Scientist: The nanobody covers a β-sheet surface of a bacterial DUF4440 domain-containing protein, where hydrophobic side chains lie beside histidines and an aspartate.

The target is: MEAIRAAMDHLIDRATNYDIDALQSIYHDDFHTTLVAPDSTVTTFNKQEFIEHFRKQADAGKHQLNTWAEWHDFHILGDTGVSVLTRKHSGMNNQEMKLLCNIEWRFEDGRWQVLREAIFMQPLDS

The starting nanobody is: EVQLVESGGGVVQPGGSLRLSCAASGFTFSYRVMYWYRQAAGIERELIAAIFIRGGAYYVDSVKGRFTISRDNSENTMYLQMNSLRAEDTGLYYCATLGRTRSGTTQLYWGQGTLVTVSS

Computed backbone of the complex, before any changes:
């Protein structure tokens, strides 16, 4: 679906450039993200915690995050959507990671917003 | 209650094939992304494949081209076809899914695993 694809492209563009104001609008106020570590440990962050990470990186003058993405699936049912993609860790250092991202979207207030995200972190050559 | 039951493991020679099954219950299977993990002795579980709601799939590089994940929503069952098996594929194979607890917390649910041994 072009609308979800456009919203996801916008999110990647704004997040990788630390656009905090855009992220406040893209993420639903009830947003939570779940990180699944390689050891299967599950950690969850709310919207405030998640966006504060980007604010700190922006204040530190970090370079643009990795923009690479490989799309696997998307699905829309009424006002809900799911998109699934793989991303790379922006560091491009000796410990690069792949991120399998499962994103739940909600259409609310005239726009698609990210309600939930689950990220499966993997070593790059797994 | 989320319940996942793996089956189909066994002993095979290198180059052989096995097909694993994961029977799912306690949730709407067709609305869930499903995952296969494996665990070799002495190391942590690792994600190896995922199958998405519309049937697309993700594979880690070490199994890409050799393993095929699939699902049958009418049978609430996920499969993993494993071909060209290697000794390093030996381990416990788990199916998994993310689900929400009553309190709204997200957690990863597992089956008990099925053992795959690749040995000559």
């Amino acid at each position: 679906m072009e609308a979800i694809r456009a919203a996801m492209d916008h999110l990647i563009d704004r997040a990788t450039n630390y656009d905090i104001d855009a992220l406040q609008s893209i993420y639903h106020d009830d947003f939570h993200t779940t990180l699944v570590a390689p050891d299967s440990t599950v950690t969850t962050f709310n919207k405030q915690e998640f966006i504060e990470h980007f604010r700190k990186q922006a204040d530190a003058g970090k370079h643009q995050l990795n923009t690479w993405a490989e799309w696997h699936d998307f699905h829309i049912l009424g006002d809900t959507g799911v998109s699934v993609l793989t991303r790379k860790h922006s560091g491009m250092n000796n410990q690069e990671m792949k991120l399998l991202c499962n994103i739940e979207w909600r259409f609310e207030d005239g726009r698609w917003q990210v309600l939930r995200e689950a990220i499966f972190m993997q070593p790059l050559d797994s | 209650e989320v319940q996942l039951v793996e089956s189909g493991g066994g002993v095979v020679q290198p180059g052989g094939s096995l097909r694993l099954s994961c029977a799912a219950s306690g949730f709407t299977f067709s609305y869930r992304v499903m995952y296969w993990y494996r665990q070799a002795a002495g190391i942590e579980r690792e994600l190896i494949a995922a199958i998405f709601i519309r049937g697309g799939a993700y594979y880690v590089d070490s199994v890409k081209g050799r393993f095929t994940i699939s699902r049958d929503n009418s049978e609430n069952t996920m499969y993993l076809q494993m071909n060209s098996l290697r000794a390093e594929d030996t381990g416990l194979y788990y199916c998994a899914t993310l689900g929400r607890t009553r309190s709204g917390t997200t957690q990863l649910y597992w089956g008990q695993g099925t053992l795959v041994t690749v040995s000559s």

How should I read the trials?

Colleague: Every structure and binding change here is computed, and none is measured. Numbering runs sequentially along each chain, without an antibody scheme. Substitutions are always in the binder, and the residues they touch are the target's. Each trial starts from the parent sequence, the best design so far.

Scientist: What does Phe52→Tyr + Leu98→Trp do?

Colleague: Phe52 in CDR2 rests against His72, Asp73, Val84 and Leu100, and Leu98 in CDR3 against Phe120. Predicted affinity is lower, and no reliable pose emerges. Either larger side chain may crowd the sheet.

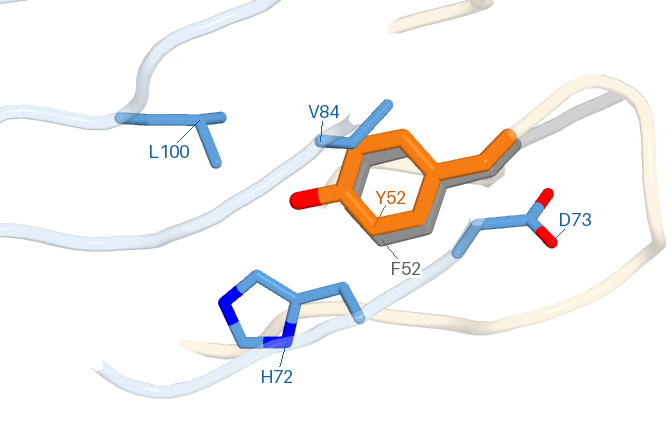
Phe52→Tyr overlaid on the parent pose, with the old side chain gray, the new one orange, and target His72, Asp73, Val84 and Leu100 blue. In every panel, a dashed line is a polar contact in that particular model; only those that persist from model to model count as bonds in the text.

Scientist: And Tyr35→Arg + Tyr58→Met?

Colleague: Tyr35 in CDR1 touches Phe120. Tyr58 in CDR2 lies against His72, Leu100 and Gln122, hydrogen-bonding to the last. Computed binding goes down sharply, with no dependable placement. Losing either ring could be responsible.

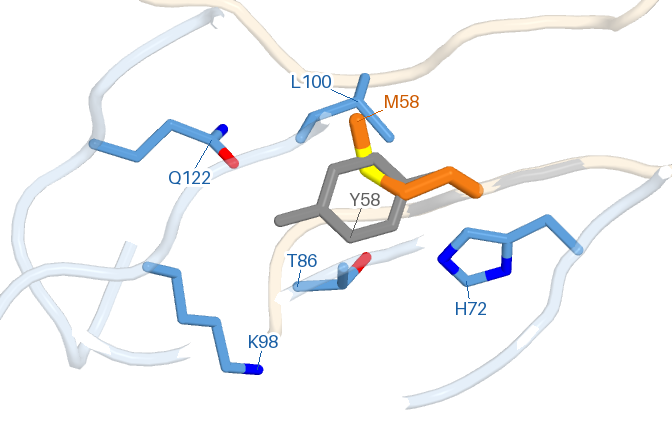
Tyr58→Met overlaid on the parent pose, near target His72, Leu100 and Gln122.

Scientist: What about Tyr58→Asn alone?

Colleague: This replaces the same ring and its bond to Gln122. Predicted affinity is far lower, and the pose is uncertain. Asparagine can hydrogen-bond, but is probably too short to cover the same patch.

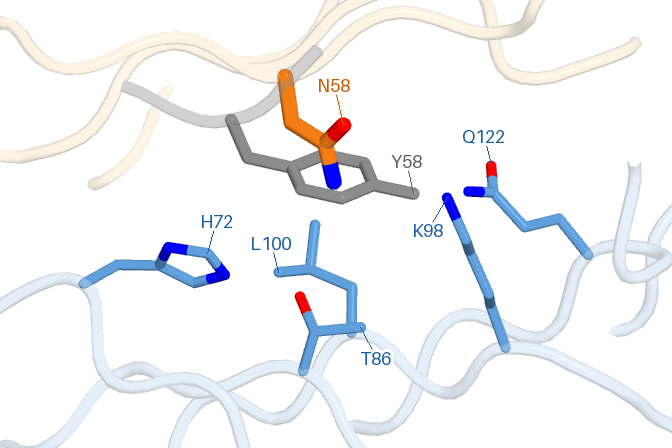
Tyr58→Asn beside target His72, Leu100 and Gln122.

Scientist: How does Arg54→Trp fare?

Colleague: Arg54 in CDR2 forms a salt bridge with Asp73, hydrogen-bonds to the Phe74 backbone and touches His75. The substitution is expected to hurt badly. No clear pose results, but a rigid, neutral ring seems a poor replacement for a flexible positive charge beside an aspartate.

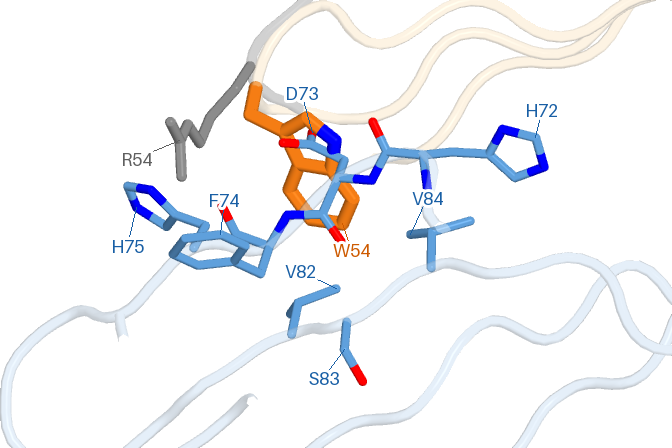
Arg54→Trp overlaid on the parent pose, near target Asp73, Phe74 and His75.

Scientist: What about Thr106→Ile?

Colleague: Thr106 in CDR3 sits against Thr34. Predicted affinity is higher, so Ile106 enters the parent sequence. It grazes His32, Thr34, Val42 and Thr44, while binder Leu108 gains contact with Val42. Binder Arg100 no longer lies near the like charge of target Arg116, though binder Arg54 loses its backbone hydrogen bond. With such light direct contacts, the benefit may come from the loop resettling.

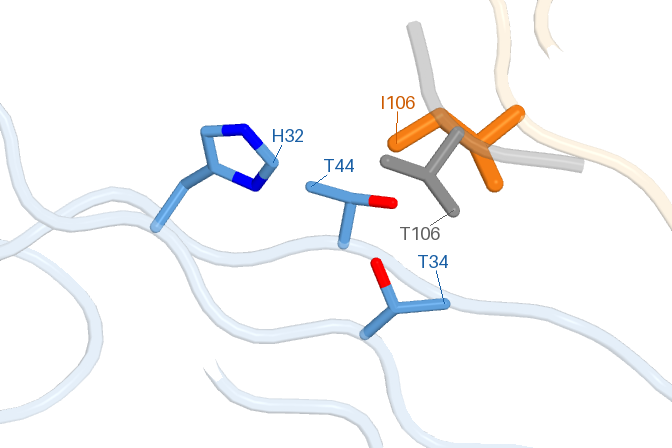
Thr106→Ile beside target His32, Thr34 and Thr44.

Scientist: And Arg54→His + Leu98→Met?

Colleague: In this parent, Arg54 leans on His75, and Leu98 on Thr34 and Phe120. Computed binding goes far down, leaving no trustworthy pose. Histidine's shorter reach and weaker charge could matter, as could methionine's flexibility.

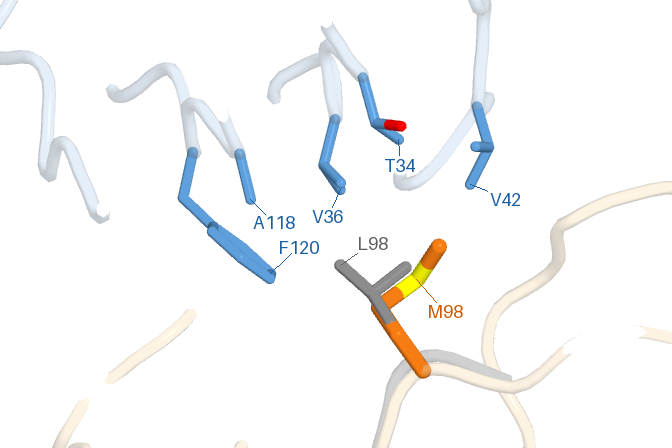
Leu98→Met overlaid on the parent pose, near target Thr34, Val36, Val42 and Phe120.

Scientist: What does Tyr58→Asn do with Ile106 present?

Colleague: Tyr58 still touches His72 and Leu100 and hydrogen-bonds to Gln122. Predicted affinity is again much lower, with the placement unresolved. The CDR3 change apparently cannot make up for the missing ring.

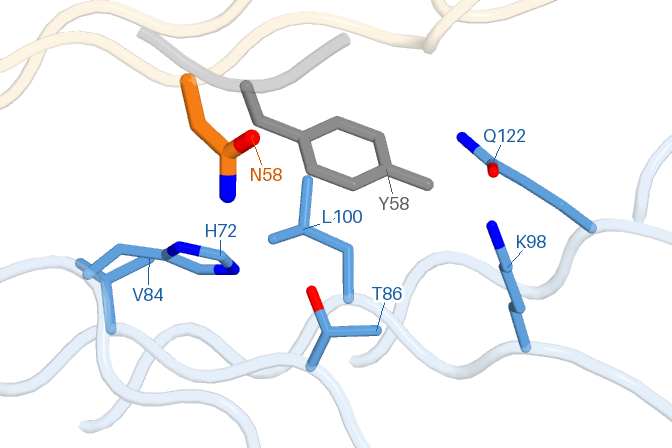
Tyr58→Asn among target His72, Val84, Leu100 and Gln122.

Scientist: How about Leu98→Tyr + Ile106→Val?

Colleague: Leu98 contacts Thr34 and Phe120, and Ile106 brushes the strands around Thr34. Computed binding is about unchanged, and the parent sequence stays. The nanobody docks differently, however. Tyr98 meets Ala3, Ile76, Phe107 and Trp112, while Val106 meets Gly78, Asp79, Phe107 and Trp112. The tie therefore says little about how they suit the original site.

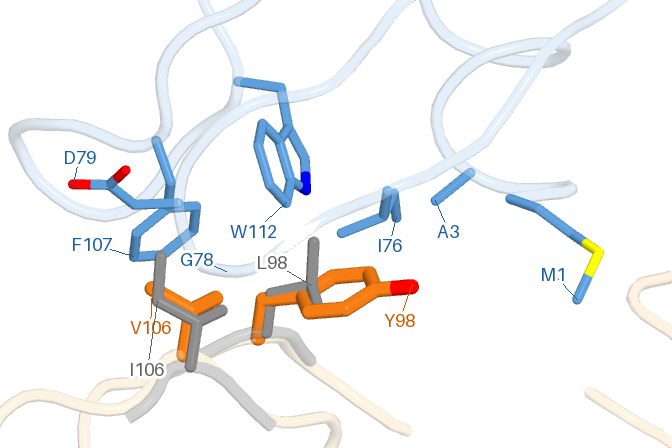
Leu98→Tyr + Ile106→Val, with the parent overlaid on the variant's pose, near target Ile76, Phe107 and Trp112.

Scientist: And Tyr58→Arg?

Colleague: Replacing the ring that spans His72, Leu100 and Gln122 is expected to hurt greatly. There is no reliable pose to inspect, but length and hydrogen-bond donors seem insufficient here, and a charge may sit poorly against Leu100.

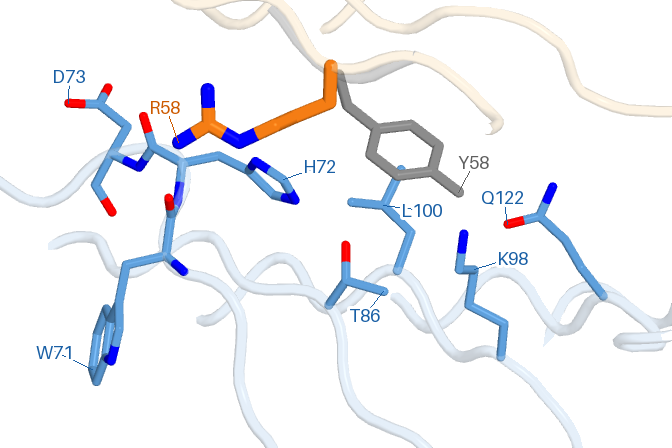
Tyr58→Arg overlaid on the parent pose, near target His72, Lys98, Leu100 and Gln122.

Scientist: What happens with Tyr35→Arg + Tyr58→Ser?

Colleague: Tyr35 covers Phe120, and Tyr58 has the same three partners. Predicted affinity is far lower, with no settled pose. Serine probably leaves the patch uncovered, although its effect cannot be separated from arginine's.

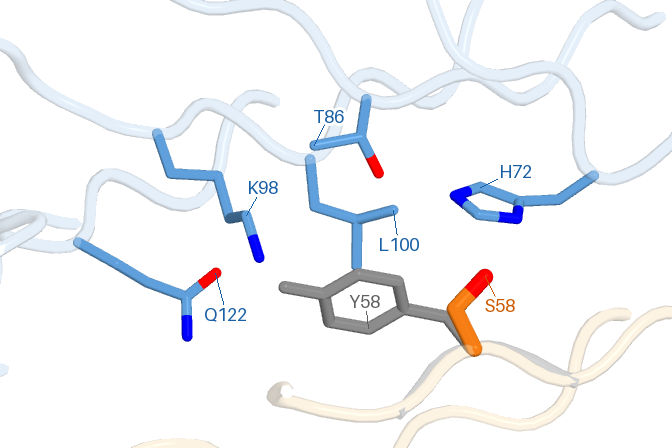
Tyr58→Ser overlaid on the parent pose, near target His72, Leu100 and Gln122.

Scientist: And Gly56→Ile?

Colleague: Gly56 in CDR2 has no consistent contact with the target. Computed binding goes up, and Ile56 is carried forward. It lies against His72 and Asp73, binder Phe52 gains contacts with Leu100 and Asn102, and binder Arg54 regains its salt bridge to Asp73. The added side chain plausibly fills a gap and steadies the loop.

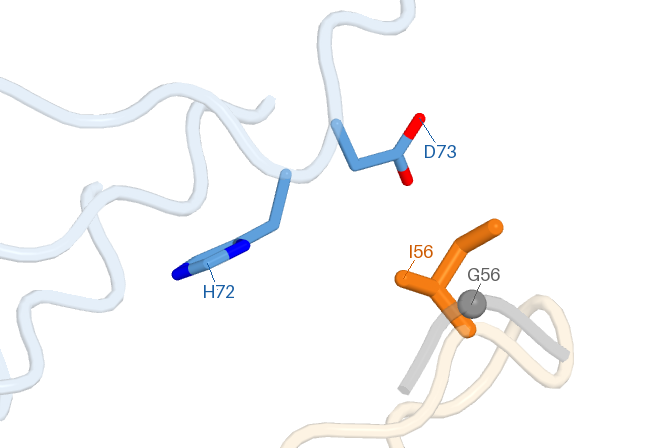
Gly56→Ile beside target His72 and Asp73.

Scientist: What about Tyr35→Arg + Gln107→Tyr?

Colleague: Tyr35 rests on Phe120, while Gln107 in CDR3 only skims Val42. The pair is expected to hurt severely and gives no convincing pose. Arg35 has appeared in three such pairs, suggesting that charge suits Phe120 poorly, but none isolates it.

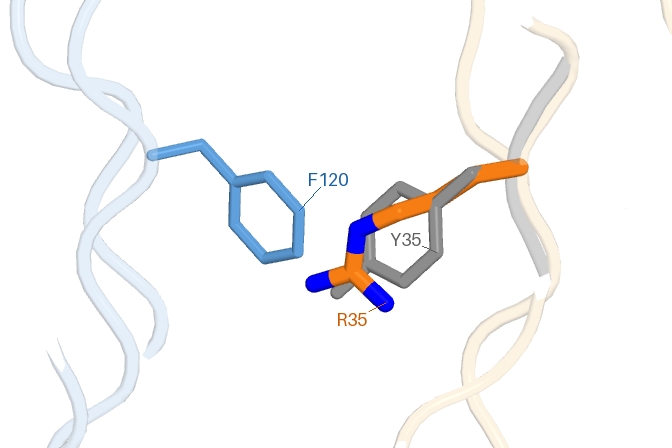
Tyr35→Arg overlaid on the parent pose, near target Phe120.

Scientist: And Tyr35→Ile + Gln107→Arg?

Colleague: The old contacts are again Phe120 and, faintly, Val42. Predicted affinity is higher, and both substitutions join the parent sequence. Ile35 keeps the Phe120 contact, and Arg107 just skims Val42. Binder Leu108 trades Phe120 for Val36, binder Leu47 leaves Gln122, and binder Asp61 loses its salt bridge to target Lys98. Position 35 apparently needs no ring, but these contacts do not explain the gain or assign it to either substitution.

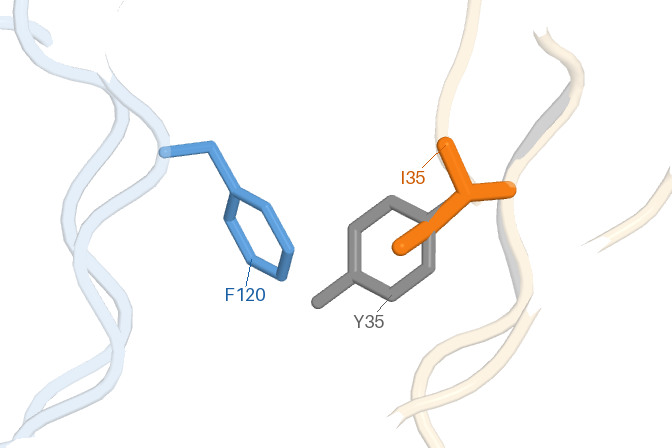
Tyr35→Ile beside target Phe120.

Scientist: How does Arg54→Ser + Arg107→Asp fare?

Colleague: Arg54 pairs with Asp73 and both touches and hydrogen-bonds to His75, while Arg107 grazes Val42. Computed binding goes down. Ser54 hydrogen-bonds to Asp73, Asp107 still grazes Val42, and binder Leu108 loses Val36. The missing salt bridge and His75 contacts are a likely cause, though the charge reversal may contribute.

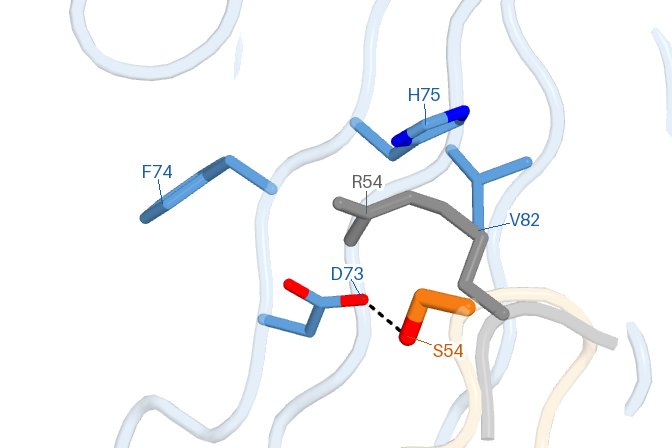
Arg54→Ser beside target Asp73, Phe74, His75 and Val82.

Scientist: And Ile56→Pro + Tyr58→Arg?

Colleague: Ile56 touches His72 and Asp73, and Tyr58 lies against Leu100 and Gln122, keeping its hydrogen bond. Predicted affinity is much lower, with no dependable pose. Arg58 alone is already costly in an earlier parent, and proline may also distort the loop.

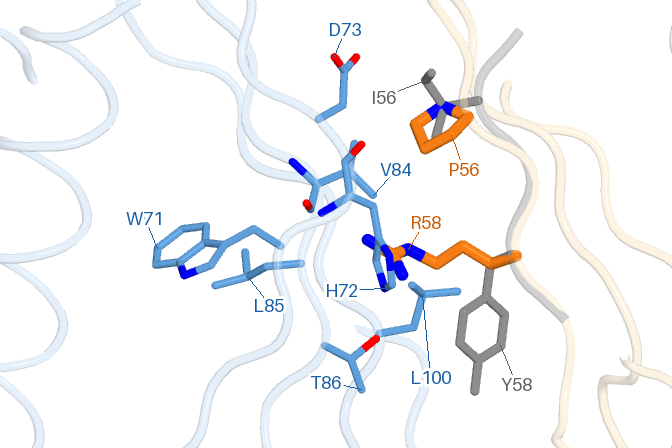
Ile56→Pro + Tyr58→Arg overlaid on the parent pose, near target His72, Asp73 and Leu100.

Scientist: Which design comes out best overall?

Colleague: The one carrying Tyr35→Ile + Gly56→Ile + Thr106→Ile + Gln107→Arg. Its predicted affinity is far higher than the starting design's, and its interface is modelled with confidence.

Its sequence is: EVQLVESGGGVVQPGGSLRLSCAASGFTFSYRVMIWYRQAAGIERELIAAIFIRGIAYYVDSVKGRFTISRDNSENTMYLQMNSLRAEDTGLYYCATLGRTRSGTIRLYWGQGTLVTVSS

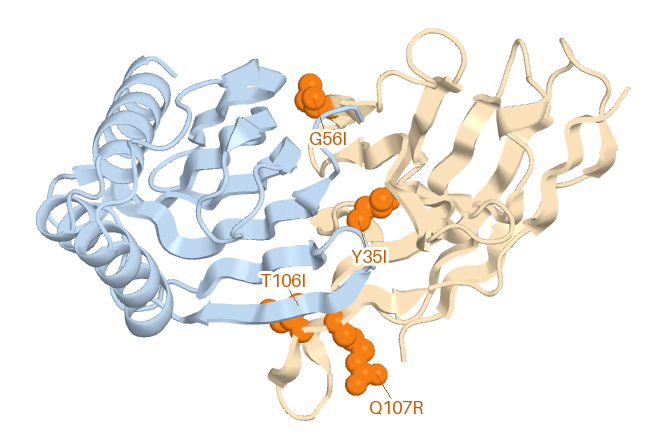
The final complex, with the target pale blue, the binder pale orange and the substituted side chains as orange spheres.

Scientist: So what does this target want from a binder?

Colleague: The predictions favor hydrophobic cover across the sheet, with a few polar anchors. Binder Ile35, Leu47 and Leu98 surround target Phe120, while binder Leu98 and Leu108 cover Val36 and Val42. Nearby, isoleucine is preferred to threonine at binder position 106.

In CDR2, they favor phenylalanine at 52 over Val84 and Leu100, arginine at 54 for Asp73 and His75, isoleucine at 56 against His72, and tyrosine at 58 to cover Leu100 and hydrogen-bond to Gln122.

They argue most clearly against replacing binder Tyr58 with asparagine or arginine, or Arg54 with tryptophan. Arginine at 35, shorter residues at 54, and enlarging 52 and 98 together also look unfavorable, though that evidence comes only from paired substitutions.